User: The target is large ribosomal subunit protein bL21: MYAVVKVSGKQYRVEEGQSLLVDRIDAPEGERVQLEPLLWRPDDGEPVVAPEELAKVQVEAIVKAHERGPKLRILKFKPKKGYKRRTGFRAELTRLEVSKIGPRARRSSKTKKADTDGS

The starting nanobody, numbered sequentially along its chain, is: EVQLLESGGGLVQPGGSLRLSCAASGRLDGLKSMAWFRQAPGKERELVSEIYLDGDTYYADSVKGRFTISRDNSKNTLYLQMNSLKPEDTAVYYCNAEFLRPYRNVDYWGQGTLVTVSS

Backbone model:
Amino acid sequence: MYAVVKVSGKQYRVEEGQSLLVDRIDAPEGERVQLEPLLWRPDDGEPVVAPEELAKVQVEAIVKAHERGPKLRILKFKPKKGYKRRTGFRAELTRLEVSKIGPRARRSSKTKKADTDGS
Amino acid sequence: EVQLLESGGGLVQPGGSLRLSCAASGRLDGLKSMAWFRQAPGKERELVSEIYLDGDTYYADSVKGRFTISRDNSKNTLYLQMNSLKPEDTAVYYCNAEFLRPYRNVDYWGQGTLVTVSS
């Protein structure tokens, strides 16, 4: 099974356990984050695409690292004399590992938030 | 950014009925579900009923068959019809809405409306 998620305006096809690199998101390493599903393809049954049905679908990932992409050289083709300065660019990225794809649990506990501690 | 305003609470005799309302305003994109919680004196807040965007509903066992959750066609107002009220239903009732915001689920809460069931 897989899902298609939207992160920072880009779409990614993901499976549980998959690692992906996205534009940097504002979350610390080790934090669990919720990704926006656009489609969910379960192993059995029909694909889920309707927004009201997708509201019951969860795609969770763990922030594994914040990284910088490879250094890129910016090439200029303008006829300029004496252009000797170099410019470097490196994308700010976040590595995610998809931990869960599927139906979200119903909020059936007393406060639901108390369930996160488990003790 | 999201405001929830409850109304409709009051004093009612056992066996009576009340209808609670919750008006939602503000930034309403990303809504996943709306719910009623209640907190009786000396007890923890508990989930009473929940309605999802697809119209699916949940009821706590203690209220099944007596309470009905619904949403207005405008999707900005949540209702709870409470019939056959018992003294055990005495509590402050809170409106709740869950949203997906960038990379996390967020809950919003109303201030609550008091329901007292007493002879």
């Amino acid at each position: 099974m897989y899902a298609v998620v939207k992160v920072s305006g880009k779409q990614y096809r993901v499976e549980e356990g998959q690692s992906l690199l996205v534009d940097r998101i504002d979350a610390p390493e080790g934090e669990r984050v919720q990704l926006e599903p656009l489609l969910w393809r379960p192993d059995d049954g029909e694909p889920v695409v309707a927004p009201e049905e997708l509201a019951k679908v969860q795609v969770e990932a763990i922030v594994k690292a914040h990284e910088r992409g490879p250094k890129l050289r910016i090439l200029k083709f303008k006829p300029k004399k004496g252009y000797k300065r170099r410019t470097g660019f490196r994308a700010e990225l976040t590595r995610l590992e998809v931990s869960k794809i599927g139906p979200r649990a119903r909020r059936s506990s007393k406060t639901k938030k108390a369930d996160t501690d488990g003790s | 950014e999201v405001q929830l305003l409850e109304s409709g609470g009051g004093l009612v005799q056992p066996g009576g009925s009340l209808r609670l309302s919750c008006a939602a305003s503000g930034r309403l994109d990303g809504l996943k579900s709306m719910a009623w919680f209640r907190q009786a004196p000396g007890k923890e807040r508990e989930l009473v009923s929940e309605i999802y965007l697809d119209g699916d509903t949940y009821y706590a066992d203690s209220v099944k068959g007596r309470f009905t959750i619904s949403r207005d066609n405008s999707k900005n107002t949540l209702y709870l019809q409470m019939n056959s009220l018992k003294p055990e239903d005495t509590a402050v009732y809170y409106c709740n809405a869950e949203f997906l915001r960038p990379y996390r689920n967020v809950d919003y809460w109303g201030q609550g409306t008091l329901v007292t069931v007493s002879s």

Reply: All structures and outcomes here come from predictions, not measurements.

User: Is p.Arg104Lys in the binder an improvement or a regression?

Reply: Neither; it is predicted to perform on par. Arginine and lysine at this CDR3 position both only graze target Gln34, so the starting design remains the parent sequence.

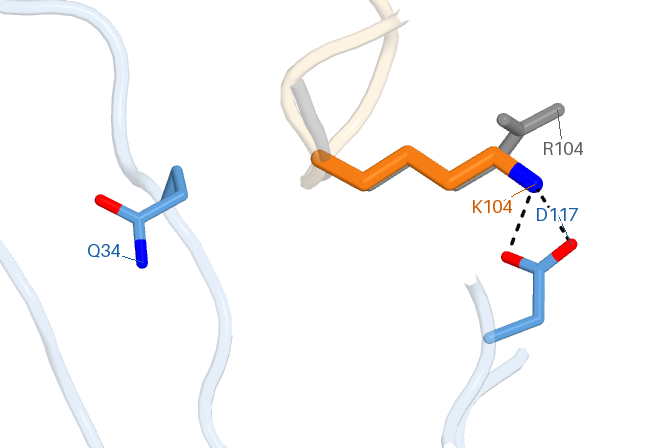
Binder p.Arg104Lys with target Gln34 and Asp117, showing the old side chain in gray, the new one in orange and target residues in blue. Only one of the repeated predictions is pictured each time, with dashes for its possible hydrogen bonds; only those that persist from model to model count as bonds in the text.

User: Rate p.Asn105Asp as a modification.

Reply: Harmful, by prediction. In CDR3, asparagine hardly reaches target Gln34, while aspartate forms a salt bridge with target Arg104. Binder Tyr103 also gains a hydrogen bond to the backbone of target Ser8. The cost of stripping water from the new charge may outweigh both, and the mutation is dropped.

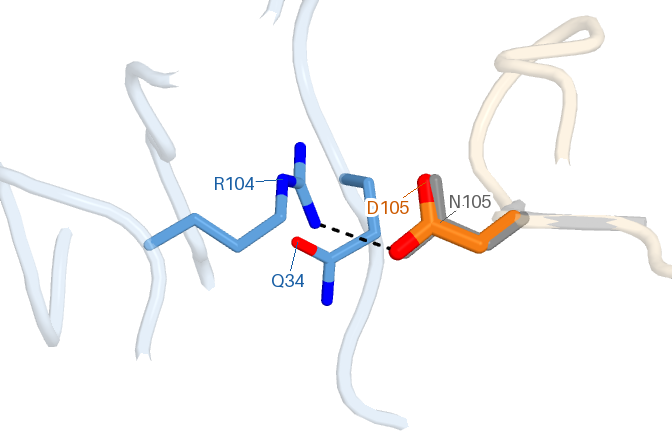
Binder p.Asn105Asp with target Gln34 and Arg104.

User: Does the p.Leu100Phe candidate bind less or more avidly than the parent sequence?

Reply: About equally, as modelled. This CDR3 leucine rests against target Glu36, and phenylalanine also reaches target Gln34 and Leu35. The wider contact brings no clear benefit, so leucine stays.

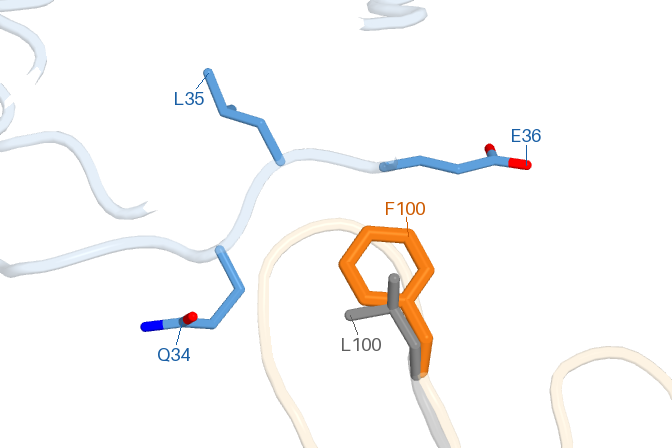
Binder p.Leu100Phe with target Gln34, Leu35 and Glu36.

User: What happens to binding with p.Asn105Phe?

Reply: Predicted binding increases. Where asparagine only brushes target Gln34, the ring packs against both Gln34 and target Arg104. Covering their side chains probably outweighs the contacts lost elsewhere: binder Lys32 leaves target Arg104, and binder Ser33 loses its hydrogen bond to target Arg107. The first loss also separates like charges, which may help. This candidate becomes the parent sequence.

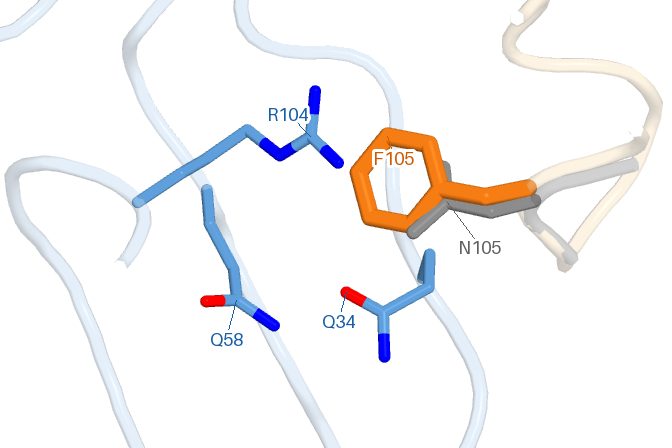
Binder p.Asn105Phe with target Gln34, Gln58 and Arg104.

User: Following p.Lys32Leu, how does the binder compare?

Reply: It is predicted to bind better. The CDR1 lysine contacts target Ala55, whereas leucine lies against both Ala55 and target Arg104. A nonpolar side chain of this size plausibly settles beside the arginine without charge repulsion. Leu32 joins Phe105 in the parent sequence.

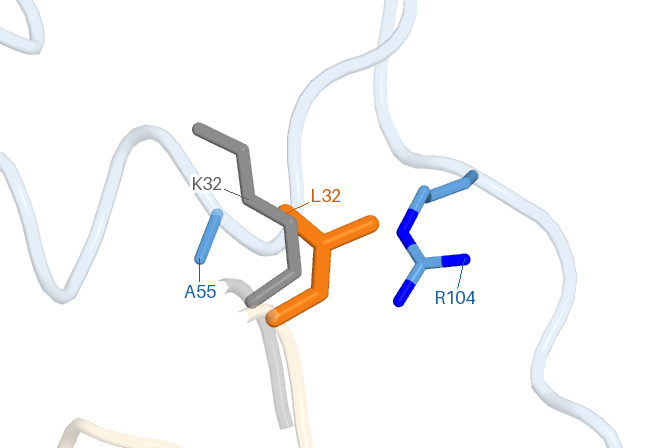
Binder p.Lys32Leu with target Ala55 and Arg104.

User: Is p.Leu100Val likely to strengthen binding?

Reply: No, it is expected to weaken it greatly. Leucine reaches target Glu36, but valine, apparently too short, keeps no steady target contact. Binder Asp54 also stops packing against target Lys56. Leucine is retained.

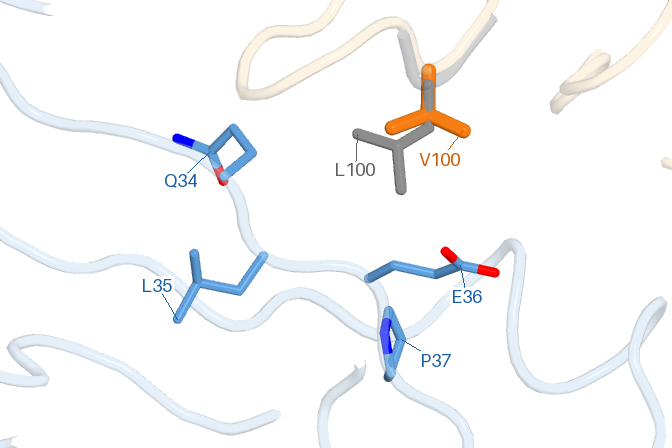
Binder p.Leu100Val with target Gln34, Leu35, Glu36 and Pro37.

User: Is p.Tyr52Asn an improvement or a regression?

Reply: A predicted regression, so tyrosine stays. Both residues at this CDR2 position touch target Lys56, so the contacts alone do not explain it. The ring may cover the lysine's hydrocarbon stretch more fully.

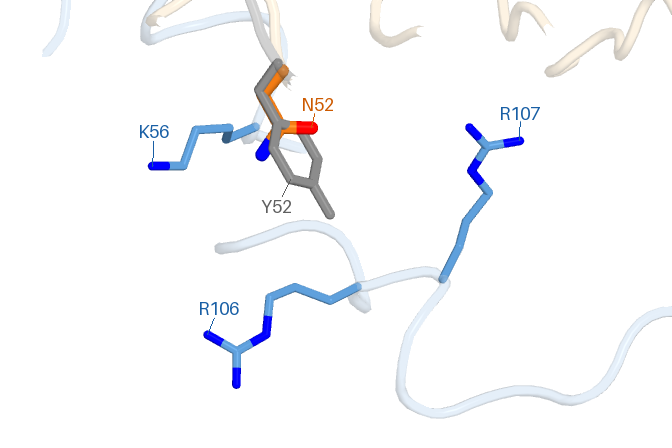
Binder p.Tyr52Asn with target Lys56, Arg106 and Arg107.

User: How does p.Phe105Tyr rate?

Reply: Neutral, by prediction. Either ring sits against target Gln34, Gln58 and Arg104, suggesting that the aromatic surface matters and the hydroxyl adds little. The parent sequence keeps phenylalanine.

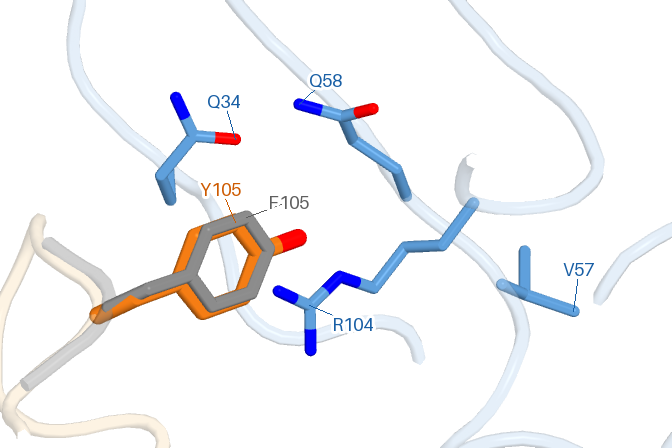
Binder p.Phe105Tyr with target Gln34, Val57, Gln58 and Arg104.

User: Does the p.Ala35Tyr candidate bind less or more avidly?

Reply: About equally, as computed. In CDR1, tyrosine packs against target Arg107, which alanine scarcely reaches. Among other adjustments, binder Glu50 switches its salt bridge from target Arg107 to Arg106. Gains and losses may cancel, and alanine stays.

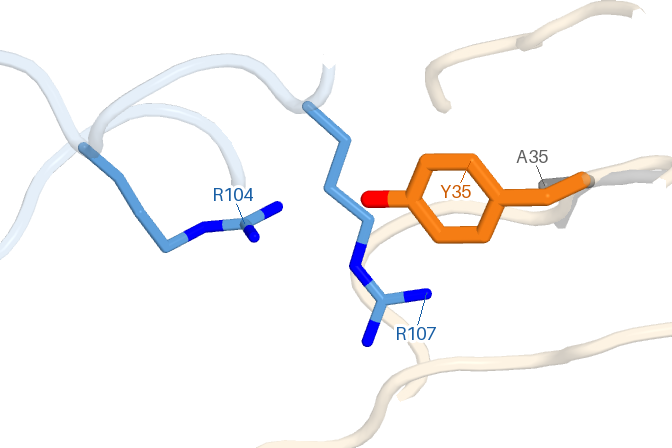
Binder p.Ala35Tyr with target Arg104 and Arg107.

User: What happens if p.Arg104Lys goes into the current parent sequence?

Reply: Predicted binding stays put. With binder Leu32 and Phe105 present, either side chain still only skims target Gln34. The mutation is not carried forward.

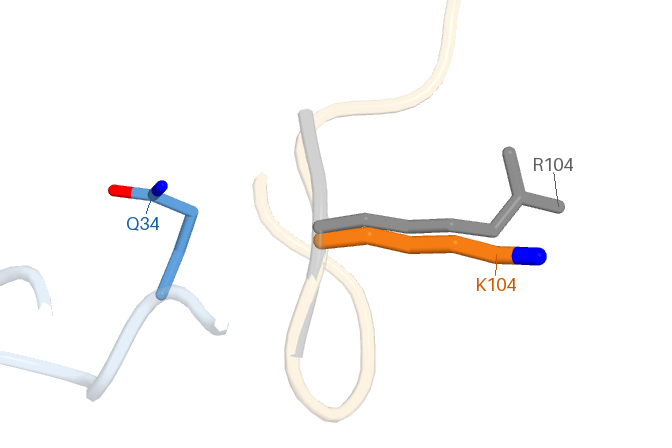
Binder p.Arg104Lys with target Gln34.

User: Following p.Tyr103Gly, how does the candidate compare?

Reply: It is predicted to bind worse. This CDR3 tyrosine nestles among target Val7, Ile25, Val33 and Leu35 and hydrogen-bonds to target Ser8. Glycine preserves only the backbone-to-backbone hydrogen bond with target Gln34. Uncovering that hydrophobic patch is the likely cost, so tyrosine remains.

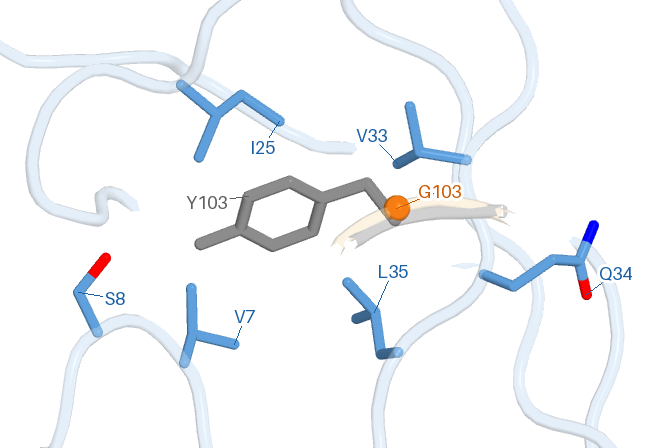
Binder p.Tyr103Gly with target Val7, Ser8, Ile25, Val33, Gln34 and Leu35.

User: Is p.Asp107Trp likely to strengthen binding?

Reply: No, the prediction is neutral. The CDR3 aspartate forms a salt bridge with target Arg107, while tryptophan leans against that same arginine. One interaction seems to substitute for the other, and aspartate is kept.

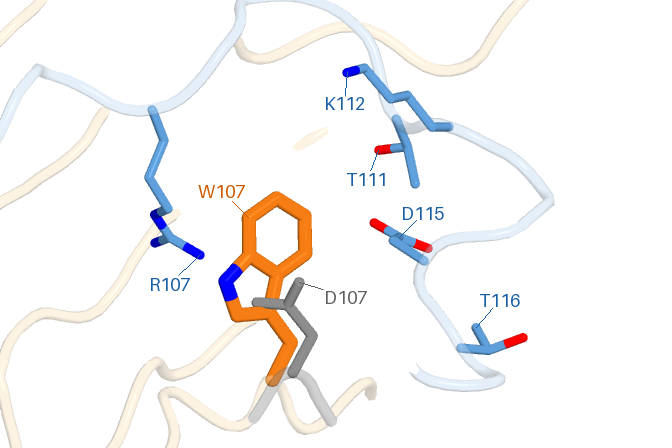
Binder p.Asp107Trp with target Arg107, Thr111, Lys112, Asp115 and Thr116.

User: Is p.Leu32Tyr an improvement or a regression?

Reply: A large predicted regression. Tyrosine keeps leucine's contact with target Ala55 but loses the one with target Arg104. The longer, rigid ring may fit poorly between them, so leucine stays.

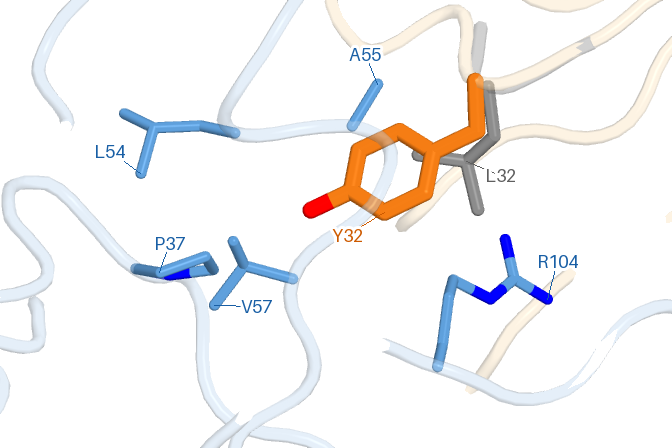
Binder p.Leu32Tyr with target Pro37, Leu54, Ala55, Val57 and Arg104.

User: Rate p.Asp54Gln.

Reply: Very harmful, by prediction. This CDR2 aspartate contacts target Glu52 and forms a salt bridge with target Lys56. Glutamine touches both, plus target Glu53, but cannot supply the charge pair. The binder also shifts, bringing its framework Arg45 against target Ala114. The missing salt bridge is a plausible cause, and the mutation is dropped.

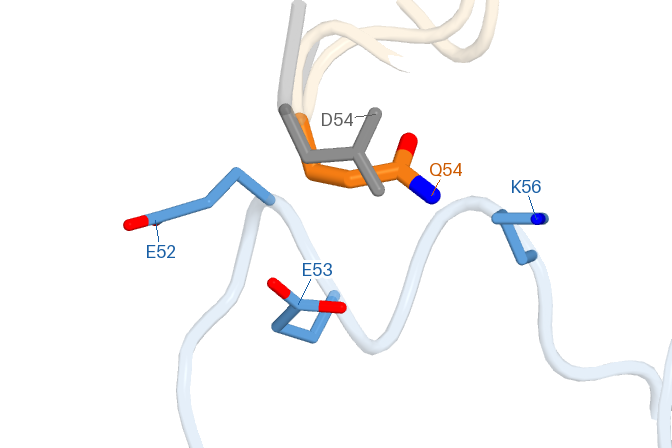
Binder p.Asp54Gln with target Glu52, Glu53 and Lys56.

User: Does the p.Asn96Ala candidate bind less or more avidly?

Reply: About equally, in the predictions. Alanine gives up this CDR3 position's hydrogen bond to target Arg107, and binder Glu98 loses its salt bridge there too. New packing by binder Glu50 against that arginine may compensate. The parent sequence is unchanged.

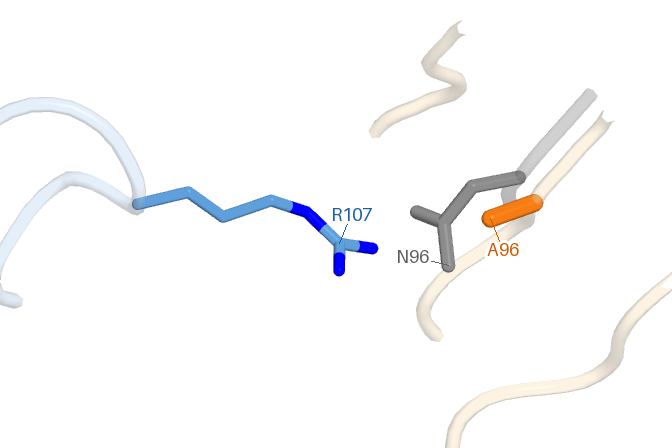
Binder p.Asn96Ala with target Arg107.

User: What happens to binding with p.Asp54Arg?

Reply: Predicted binding decreases sharply. Arginine contacts target Glu52, with a backbone hydrogen bond, but loses both packing and the salt bridge with target Lys56. Nearby CDR2 contacts rearrange, with binder Leu53 leaving target Glu52 and Ala55. Like the glutamine result, this suggests that Lys56 needs an acidic partner here. Aspartate stays.

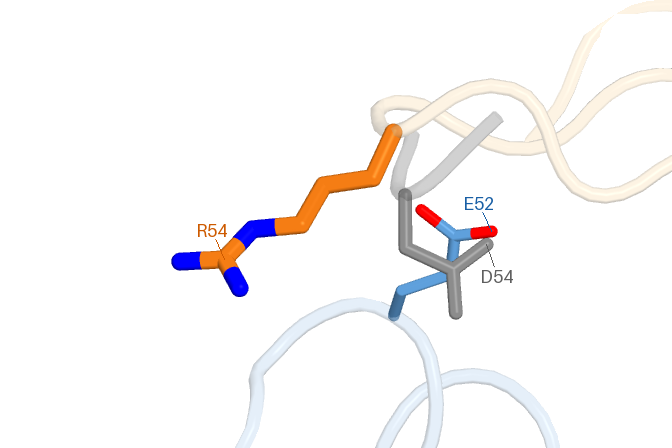
Binder p.Asp54Arg with target Glu52, the old binder overlaid on the new pose.

User: Following p.Phe105Asn, how does the binder compare?

Reply: It is predicted to bind far worse. Restoring the original asparagine trades ring packing against target Gln34, Gln58 and Arg104 for glancing contact with Gln34 and Arg104. The ring appears to remain important with binder Leu32 in place, and it is kept.

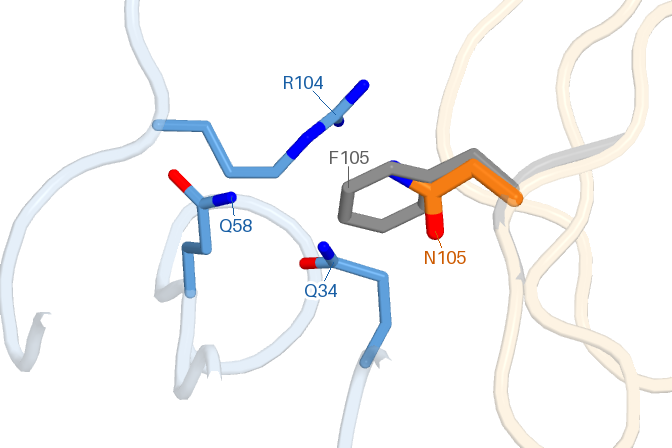
Binder p.Phe105Asn with target Gln34, Gln58 and Arg104.

User: Is p.Asp56Glu likely to strengthen binding?

Reply: No, it is expected to be neutral. Either acid at this CDR2 position pairs with target Lys56 and Arg106. Glutamate adds packing against Lys56 while binder Asp54 loses its own, possibly an even trade. Aspartate remains.

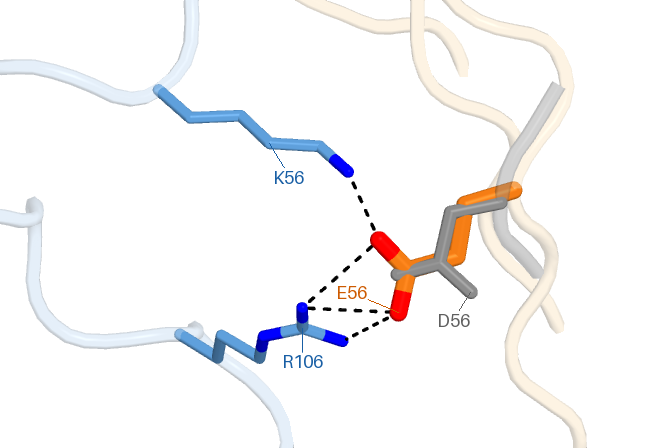
Binder p.Asp56Glu with target Lys56 and Arg106.

User: Is p.Leu100Lys an improvement or a regression?

Reply: A large predicted regression. Lysine replaces leucine's packing against target Glu36 with a salt bridge, and the binder's pose moves. Together with the phenylalanine and valine results, this implies a need for nonpolar bulk with enough reach. Leucine stays.

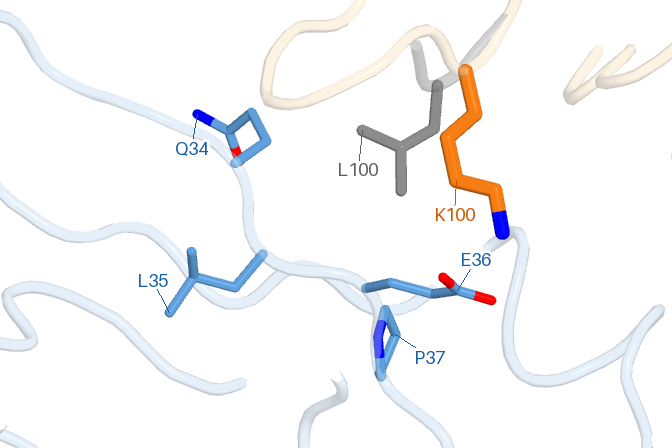
Binder p.Leu100Lys with target Gln34, Leu35, Glu36 and Pro37.

User: Which candidate is best overall?

Reply: The one carrying p.Lys32Leu + p.Asn105Phe, which has a confidently modelled interface and is predicted to bind far better than the start: EVQLLESGGGLVQPGGSLRLSCAASGRLDGLLSMAWFRQAPGKERELVSEIYLDGDTYYADSVKGRFTISRDNSKNTLYLQMNSLKPEDTAVYYCNAEFLRPYRFVDYWGQGTLVTVSS

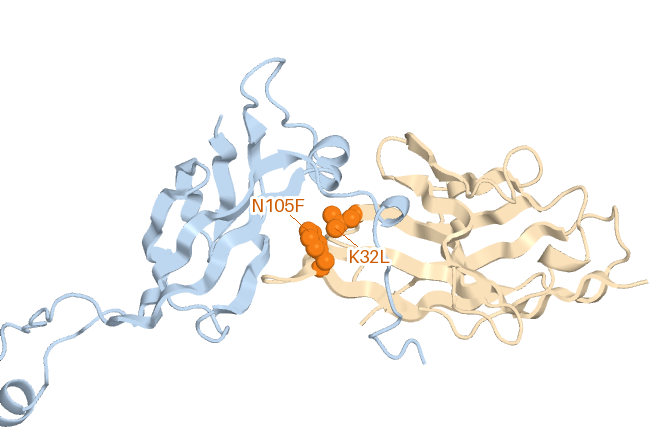
The final complex, with the target pale blue, the binder pale orange and its changed side chains, Leu32 and Phe105, as orange spheres.

User: What does this target want from a binder?

Reply: The predictions favor uncharged packing around target Arg104: leucine at binder position 32, and phenylalanine or tyrosine at 105. They also favor binder Tyr103 on the target's hydrophobic patch, and leucine or phenylalanine at 100 against target Glu36. Around target Lys56, they prefer binder Tyr52 and Asp54, with either acid serving at 56. Contacts with target Arg107 appear more forgiving, tolerating the individual mutations at binder positions 35, 96 and 107.

In the binder, the predictions argue against lysine or tyrosine at 32, asparagine at 52, glutamine or arginine at 54, valine or lysine at 100, glycine at 103, and asparagine or aspartate at 105. A charged target residue does not always call for an opposite charge: at binder positions 100 and 105, nonpolar packing is predicted to serve better than a new salt bridge.